The target is a bacterial transcriptional regulator of the MarR family, with the sequence: MPKDDDILLDLNQFFPYQLSILAQQVTEFIAKIYEKHGLTRTDWRVLAAVGFHGEISARDICKFTRLEKMPVSRAIAKLIRAGLLLQHPGSLDRRTNVLNLTSEGAKVHQHIIPLVKAQEERLLEGLSTQEREQLKALTVKLGQQLEVATK

The starting design is a 76-residue minibinder: SLEEIIARFSDDELRALVRALVEAGYDMGGHYATAYVLRARIRALRDSKDPAAIARRKRLKDMLDELARSFFRGFP

The predicted pose of the binder on its target:
Amino acid sequence: MPKDDDILLDLNQFFPYQLSILAQQVTEFIAKIYEKHGLTRTDWRVLAAVGFHGEISARDICKFTRLEKMPVSRAIAKLIRAGLLLQHPGSLDRRTNVLNLTSEGAKVHQHIIPLVKAQEERLLEGLSTQEREQLKALTVKLGQQLEVATK
Amino acid sequence: SLEEIIARFSDDELRALVRALVEAGYDMGGHYATAYVLRARIRALRDSKDPAAIARRKRLKDMLDELARSFFRGFP
């Protein structure tokens, strides 16, 4: 009868598990920045999508951020109540409701961006220039292989 | 500033920059500066009923959408 250890993968040697743990750690490290402003990761990504795009529908927010419809809808409602977003008929297509930043939403967005960039630098601070370039190149290479394999 | 440099680009040059940013992957400063210029040009054309201006606004919006998809792929 096989033992549980003989059947189970050794997670310390299983790259997909190690990558998932690192990704979670990186996400949590960056999240410390916008969480200080009362924003969840979903709230921040929605705010940033509107700030980046300027005038955008909830549907397109979901499309670009790859977030689910209901979490996005809740984040939009929260951000409107907080005075950071407003919703109105689109200037390009009045049949579609779109979102824009309020002036306060723009201030919050502009304030957080450089802080997130600084937190990324702290994340990478222990890596040499060569190590950062290698990590970037390997990440891109693996991602490209996966896009081909999952077509 | 980077926005001021990019603001001098023709639409064709801006399209090439968008393609380069998409291929290079993550570059928060470059993506934001390029998005800023794209948004400004789209905004300047929003009230025009001229078919050429409408077509130009559509092409600029397609560039912004492409840039946004690239940016948010890895956005924290």
């Amino acid at each position: 009868m096989p033992k549980d250890d003989d059947i189970l993968l050794d997670l310390n040697q299983f790259f997909p598990y190690q990558l998932s743990i690192l990704a979670q750690q990186v996400t949590e490290f960056i999240a410390k920045i916008y969480e200080k402003h009362g924003l969840t990761r979903t709230d921040w990504r929605v705010l940033a999508a509107v700030g980046f795009h300027g005038e955008i529908s909830a549907r397109d927010i979901c499309k670009f951020t790859r977030l689910e419809k209901m979490p996005v809808s809740r984040a939009i409602a929260k951000l409107i109540r907080a005075g950071l977003l407003l919703q109105h008929p689109g200037s390009l297509d009045r049949r579609t409701n779109v979102l824009n930043l309020t002036s306060e939403g723009a201030k919050v967005h502009q304030h957080i961006i450089p802080l997130v960039k600084a937190q990324e630098e702290r994340l990478l601070e222990g890596l040499s220039t060569q190590e950062r370039e290698q990590l970037k190149a390997l990440t891109v290479k693996l991602g490209q292989q996966l896009e081909v394999a999952t077509k | 500033s980077l926005e001021e440099i990019i603001a001098r680009f023709s639409d064709d040059e801006l399209r090439a920059l968008v393609r380069a940013l998409v291929e290079a992957g993550y570059d928060m400063g470059g993506h934001y500066a390029t998005a800023y210029v794209l948004r400004a040009r789209i905004r300047a054309l929003r009230d025009s009923k001229d078919p050429a201006a409408i077509a130009r606004r559509k092409r600029l919006k397609d560039m912004l959408d492409e840039l946004a998809r690239s940016f948010f792929r890895g956005f924290p």

The site is mostly helical. It includes target residues W44, R45, A48, A49, F52 and H53, the stretch from K63 to R66, and H109, I113 and K117. The binder meets it chiefly through helices 3 and 4 and its C-terminal tail. Each trial mutates the best design so far, the incumbent, and is compared with it. All structures and effects described here are model predictions, untested by experiment.

## Trial 1: F72L

F72L is evaluated for its effect on binding, and the prediction is favorable. In binder helix 4, the phenylalanine touches target A48, A49, F52, F64 and T65. Leucine keeps A49, F64 and the backbone hydrogen bond to R45. Nearby, binder R73 gains backbone hydrogen bonds to target R45 and F64, and P76 gains one to W44, although binder R39 loses its bond to G51. The smaller side chain may let the end of the binder settle closer. F72L is carried forward.

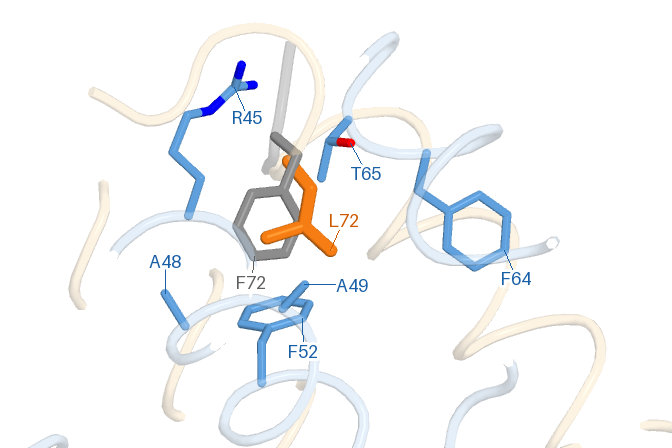
F72L beside target R45, A49, F52 and F64, with the old side chain in gray, the new in orange and target residues in blue. Dashes in these pictures mark polar contacts in a single prediction; only those that persist from model to model count as bonds in the text.

## Trial 2: A35L

With A35L in the binder, predicted affinity falls sharply. Either residue at this helix 3 position touches target F52, but with leucine, binder L67 loses that ring and P76 trades its backbone bond to target W44 for one to Y34. The added bulk probably crowds F52 and shifts the binder. Alanine stays.

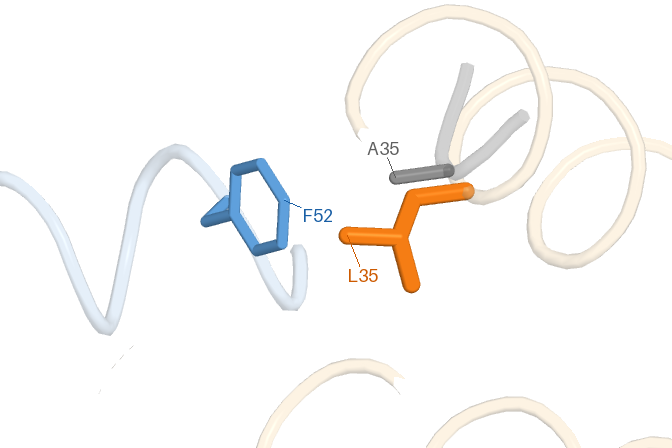
A35L beside target F52.

## Trial 3: F71K

Judged against the incumbent, the F71K variant's modelled hold on the target is much looser. Lysine still reaches target F52 from helix 4, but the hydrogen bonds from binder Y32 to target H109 and from the R73 backbone to R45 disappear. A flexible, charged chain is likely a poor substitute for a ring against this aromatic surface. Phenylalanine stays.

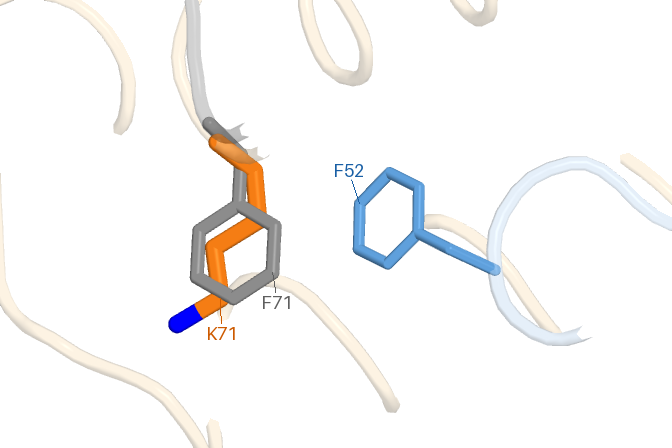
F71K beside target F52.

## Trial 4: G29R, L72F and F75I

For the variant with G29R, L72F and F75I, the computed strength of binding shrinks greatly. Binder position 29 makes no steady contact as glycine or arginine. The restored F72 regains target A48 and F52 but lacks the backbone bond to R45, while I75 in the tail gives up the ring's contacts with W44 and A48. Binder R73 loses its backbone bonds, and D65 its bond to target H53. Reversing trial 1 plausibly contributes, but the effects cannot be separated, and none of the mutations is kept.

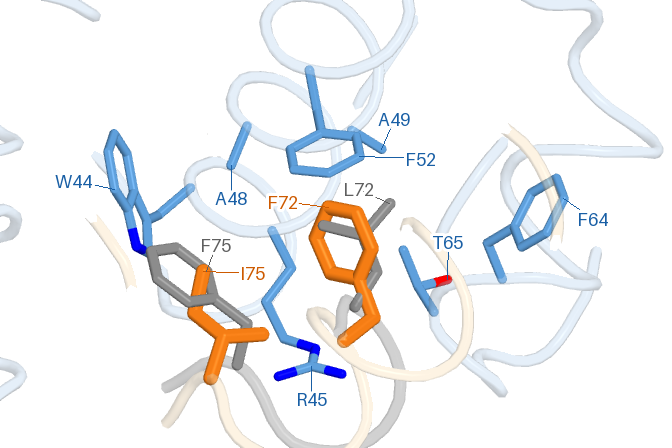
L72F and F75I near target W44, R45, A48, F52 and F64.

## Trial 5: H31W, Y32N and L64N

When H31W, Y32N and L64N are evaluated together, the predicted effect on binding is strongly unfavorable. In the incumbent, binder H31 and Y32 lie against target F52, Y32 also engages H109 and I113, and L64 touches H53. The variant cannot be placed reliably on the target, so its contacts are unknown. Exchanging two large, mostly nonpolar side chains for asparagine may be costly, though tryptophan could also be responsible. The incumbent stands.

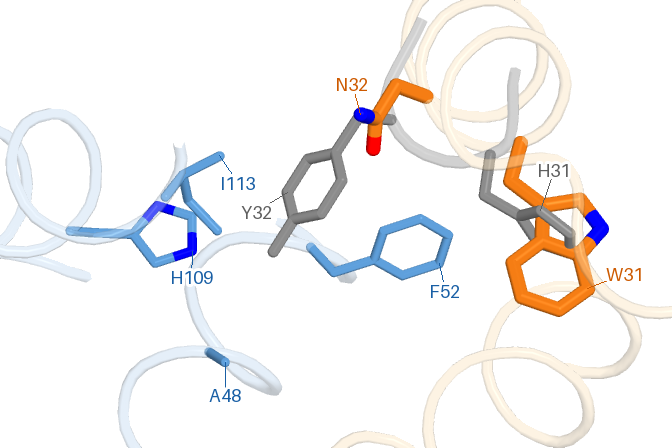
Y32N and H31W near target A48, F52, H109 and I113.

## Trial 6: R73L

Putting R73L into the binder lowers predicted affinity. The arginine, at the end of helix 4, sits close to target R66, so removing its positive charge might seem helpful. Leucine also preserves the contact with R66 and the backbone bonds to R45 and F64. The contacts therefore do not explain the loss, and arginine stays.

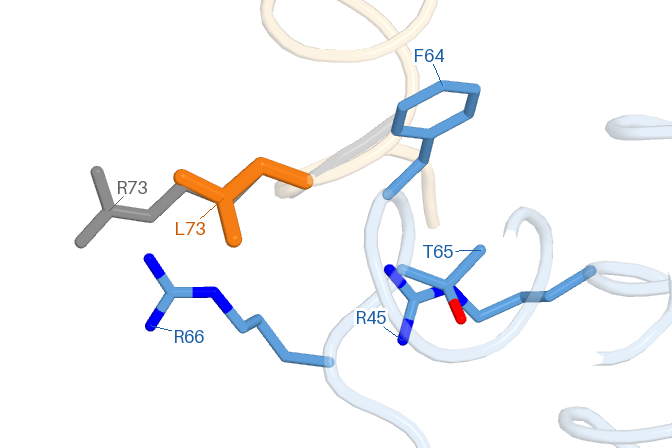
R73L near target R45, F64, T65 and R66.

## Trial 7: R39Q

Relative to the incumbent, the R39Q variant's predicted hold is firmer. From binder helix 3, arginine hydrogen-bonds to the backbone of target F52 and touches H53. Glutamine does both, and adds a bond to the G51 backbone and contact with G54. Its shorter, neutral side chain appears better matched to the backbone groups exposed where this target helix ends. R39Q is carried forward.

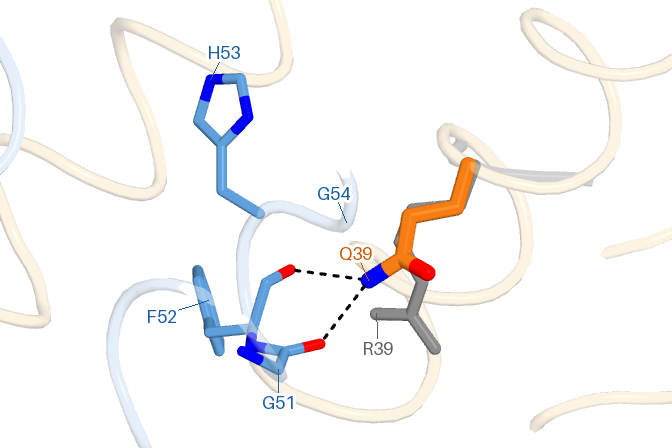
R39Q beside target G51, F52, H53 and G54.

## Trial 8: R69A

For the R69A variant, the modelled strength of binding persists at about the same level. Alanine in binder helix 4 keeps the contact with target F64 and removes a positive charge from beside K63. Either that repulsion is mild, or its relief is offset by the loss of side-chain surface. The incumbent keeps arginine.

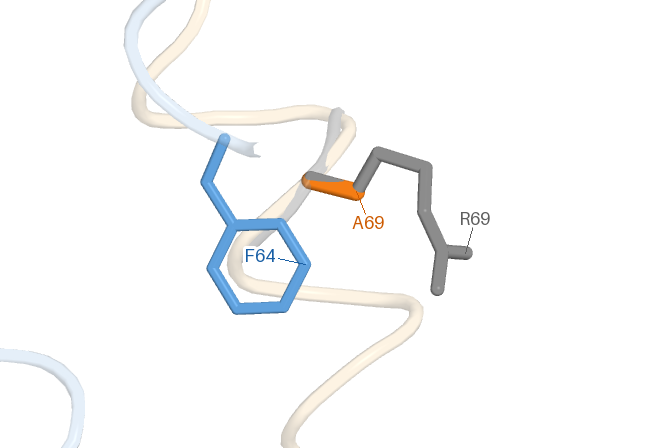
R69A beside target F64.

## Trial 9: R57Y, L64S and A68L

R57Y, L64S and A68L are assessed as a set, and the computed verdict on binding is strongly unfavorable. All lie in binder helix 4, where R57 meets target S91 and L92, L64 touches H53, and A68 fits against F52 and F64. No dependable arrangement of the new complex emerges. Leucine may be too large at 68, and serine too small and polar at 64, but neither is tested alone. The set is dropped.

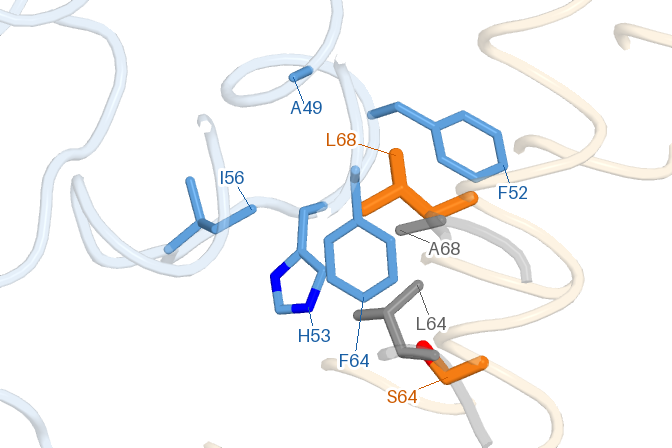
A68L and L64S near target A49, F52, H53 and F64.

## Trial 10: G29S, H31S and R69F

When G29S, H31S and R69F enter the binder, expected affinity rises. In helix 3, S29 forms a hydrogen bond to target K117 that glycine lacked, and S31 maintains contact with F52. In helix 4, F69 spreads over target K63, F64 and R66, and its backbone bonds to R66. A ring can rest on the nonpolar stems of these basic residues without repelling them. Since removing the charge alone made little difference in trial 8, the added contacts may matter more, but no single mutation can be credited. All three are carried forward.

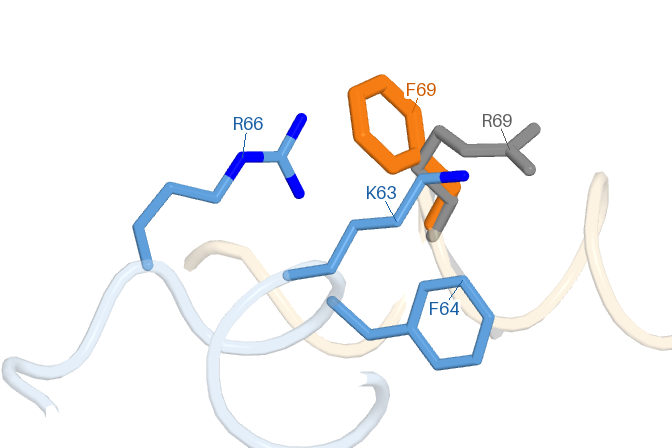
R69F beside target K63, F64 and R66.

## Trial 11: R73L

Against the updated incumbent, R73L again gives a looser predicted hold. Leucine keeps the contact with target R66 and the backbone bond to R45, but this time the backbone bond with F64 is lost. That bond survived in trial 6, so its loss cannot account for both results. Arginine stays.

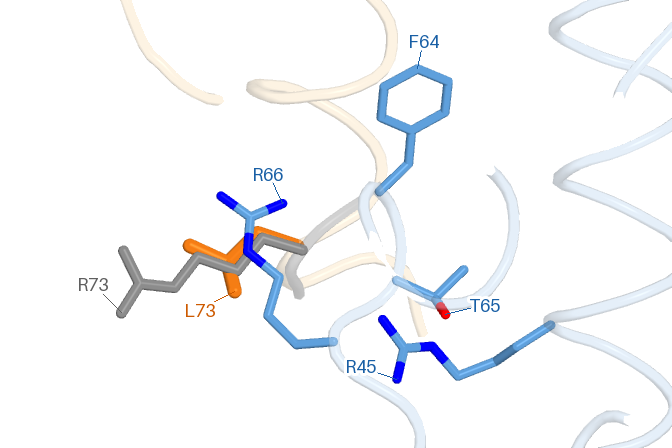
R73L near target R45, F64, T65 and R66.

## Trial 12: Y32F

For the Y32F variant, predicted binding strength is essentially unchanged. The ring in binder helix 3 still touches target F52, H109 and I113, but without its hydroxyl it cannot hydrogen-bond to H109. Binder Y36 takes up a bond to that histidine, while F75 loses contact with I113. The hydroxyl seems dispensable, perhaps because Y36 compensates. With no clear gain, tyrosine stays.

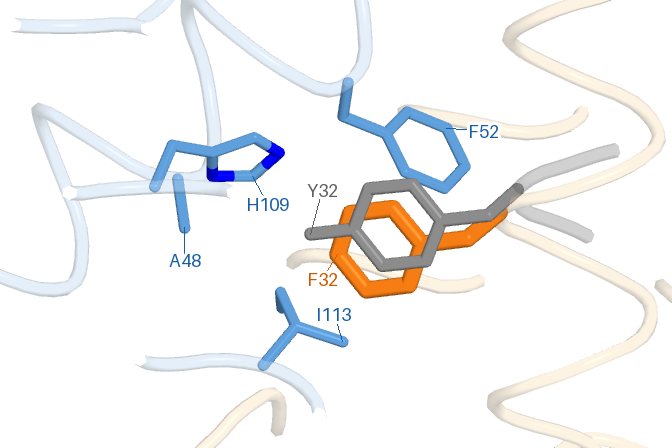
Y32F near target A48, F52, H109 and I113.

## Trial 13: A35S, L67K and P76L

The combination of A35S, L67K and P76L is predicted to be highly unfavorable for binding. Binder A35 and L67 border target F52 in the incumbent, and the terminal P76 touches I30 and bonds through its backbone to W44. The variant's position on the target is too uncertain to read new contacts. Lysine beside F52 recalls trial 3, but the other mutations may contribute. None is kept.

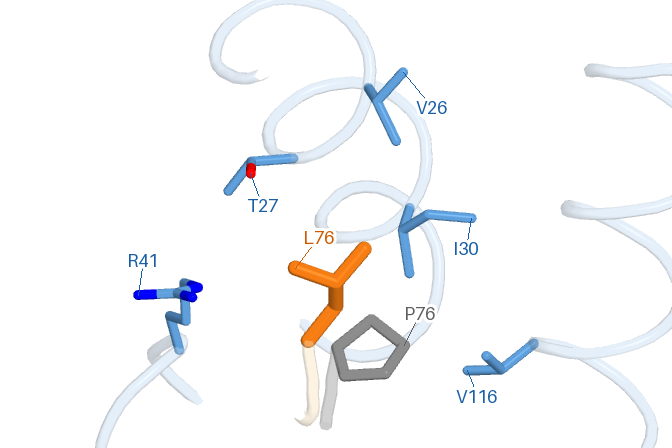
P76L near target V26, T27, I30, R41 and V116.

## Trial 14: Y32D

With Y32D in the binder, computed affinity drops steeply. Aspartate only grazes target F52 and loses H109 and I113 altogether, and binder F75 also parts from I113. Read alongside Y32F, this suggests that the position needs a ring's broad nonpolar surface, which a short, charged side chain cannot supply. Tyrosine stays.

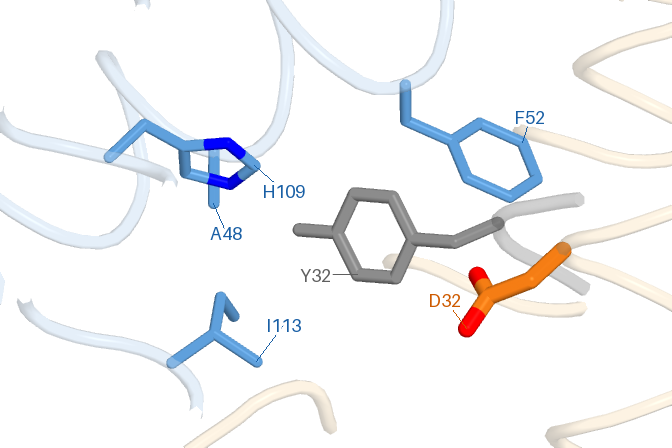
Y32D near target A48, F52, H109 and I113.

## Trial 15: M28F

Compared with the incumbent, the M28F variant's modelled hold is neither firmer nor looser. Methionine in binder helix 3 rests against target K117, and phenylalanine reaches I113 as well. The position evidently has room for a ring, but the extra contact brings no clear benefit. Methionine stays.

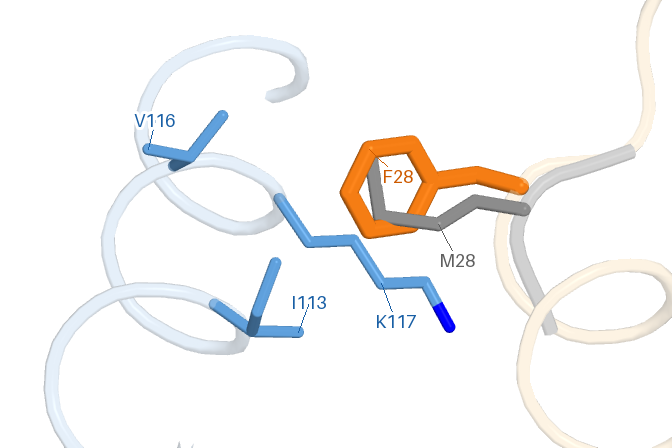
M28F near target I113, V116 and K117.

## Trial 16: S29D, A35S and F69R

For the variant with S29D, A35S and F69R, the expected strength of binding remains about level. Binder D29 turns the hydrogen bond with target K117 into a salt bridge, and S35 adds a bond to the F52 backbone while still touching that residue. R69 keeps F64, but loses the ring's contacts with K63 and R66 and brings positive charge back near K63. Gains and losses may cancel. Serine is tolerable at 35 in this setting, which points toward L67K or P76L as the difficulty in trial 13. The incumbent stands.

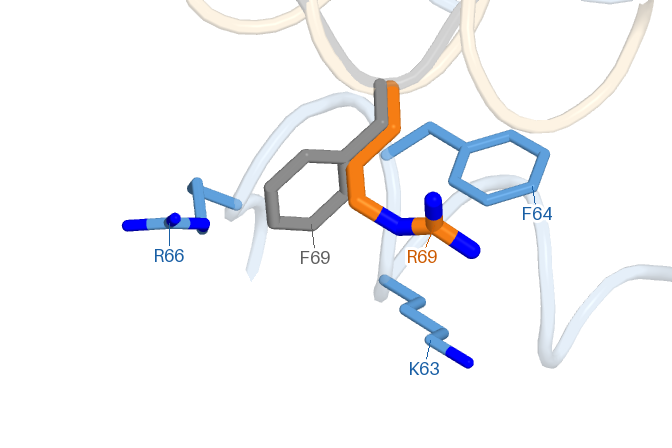
F69R beside target K63, F64 and R66.

## The final design and the target's preferences

The best design comes from trial 10 and carries G29S, H31S, R39Q, R69F and F72L. It is predicted to bind far better than the start, with a confidently modelled interface.

Its sequence is: SLEEIIARFSDDELRALVRALVEAGYDMSGSYATAYVLQARIRALRDSKDPAAIARRKRLKDMLDELAFSFLRGFP

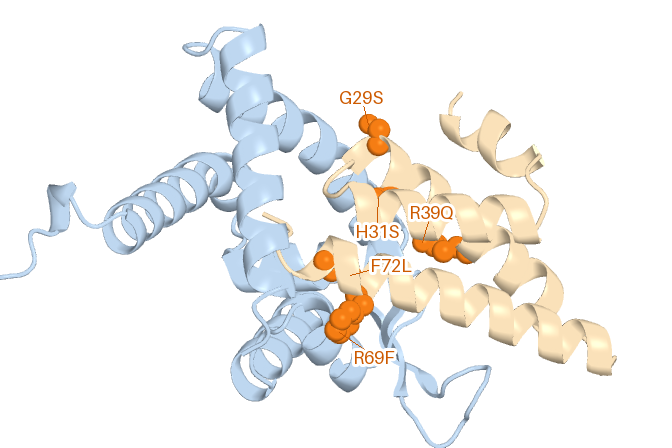
The whole final complex, with the target in pale blue, the binder in pale orange and the side chains that differ from the start as orange spheres.

The predictions favor a close, largely nonpolar fit around target F52. On the binder, this means an aromatic ring at 32, either tyrosine or phenylalanine, phenylalanine at 71, a small residue at 35, and leucine over phenylalanine at 72. L64, L67, A68, F75 and P76 also line the interface, though they are changed only in combinations, so their individual needs remain uncertain.

Around this core, the models favor glutamine at binder position 39 for the backbone of target G51 and F52, and arginine over leucine at 73 despite nearby target R66. A hydrogen-bonding partner for target K117 at 29, serine at 31 and a ring at 69 are supported only as a group. The clearest changes to avoid are bulk at 35 and charged replacements for the rings at 32 and 71, all of which face target F52.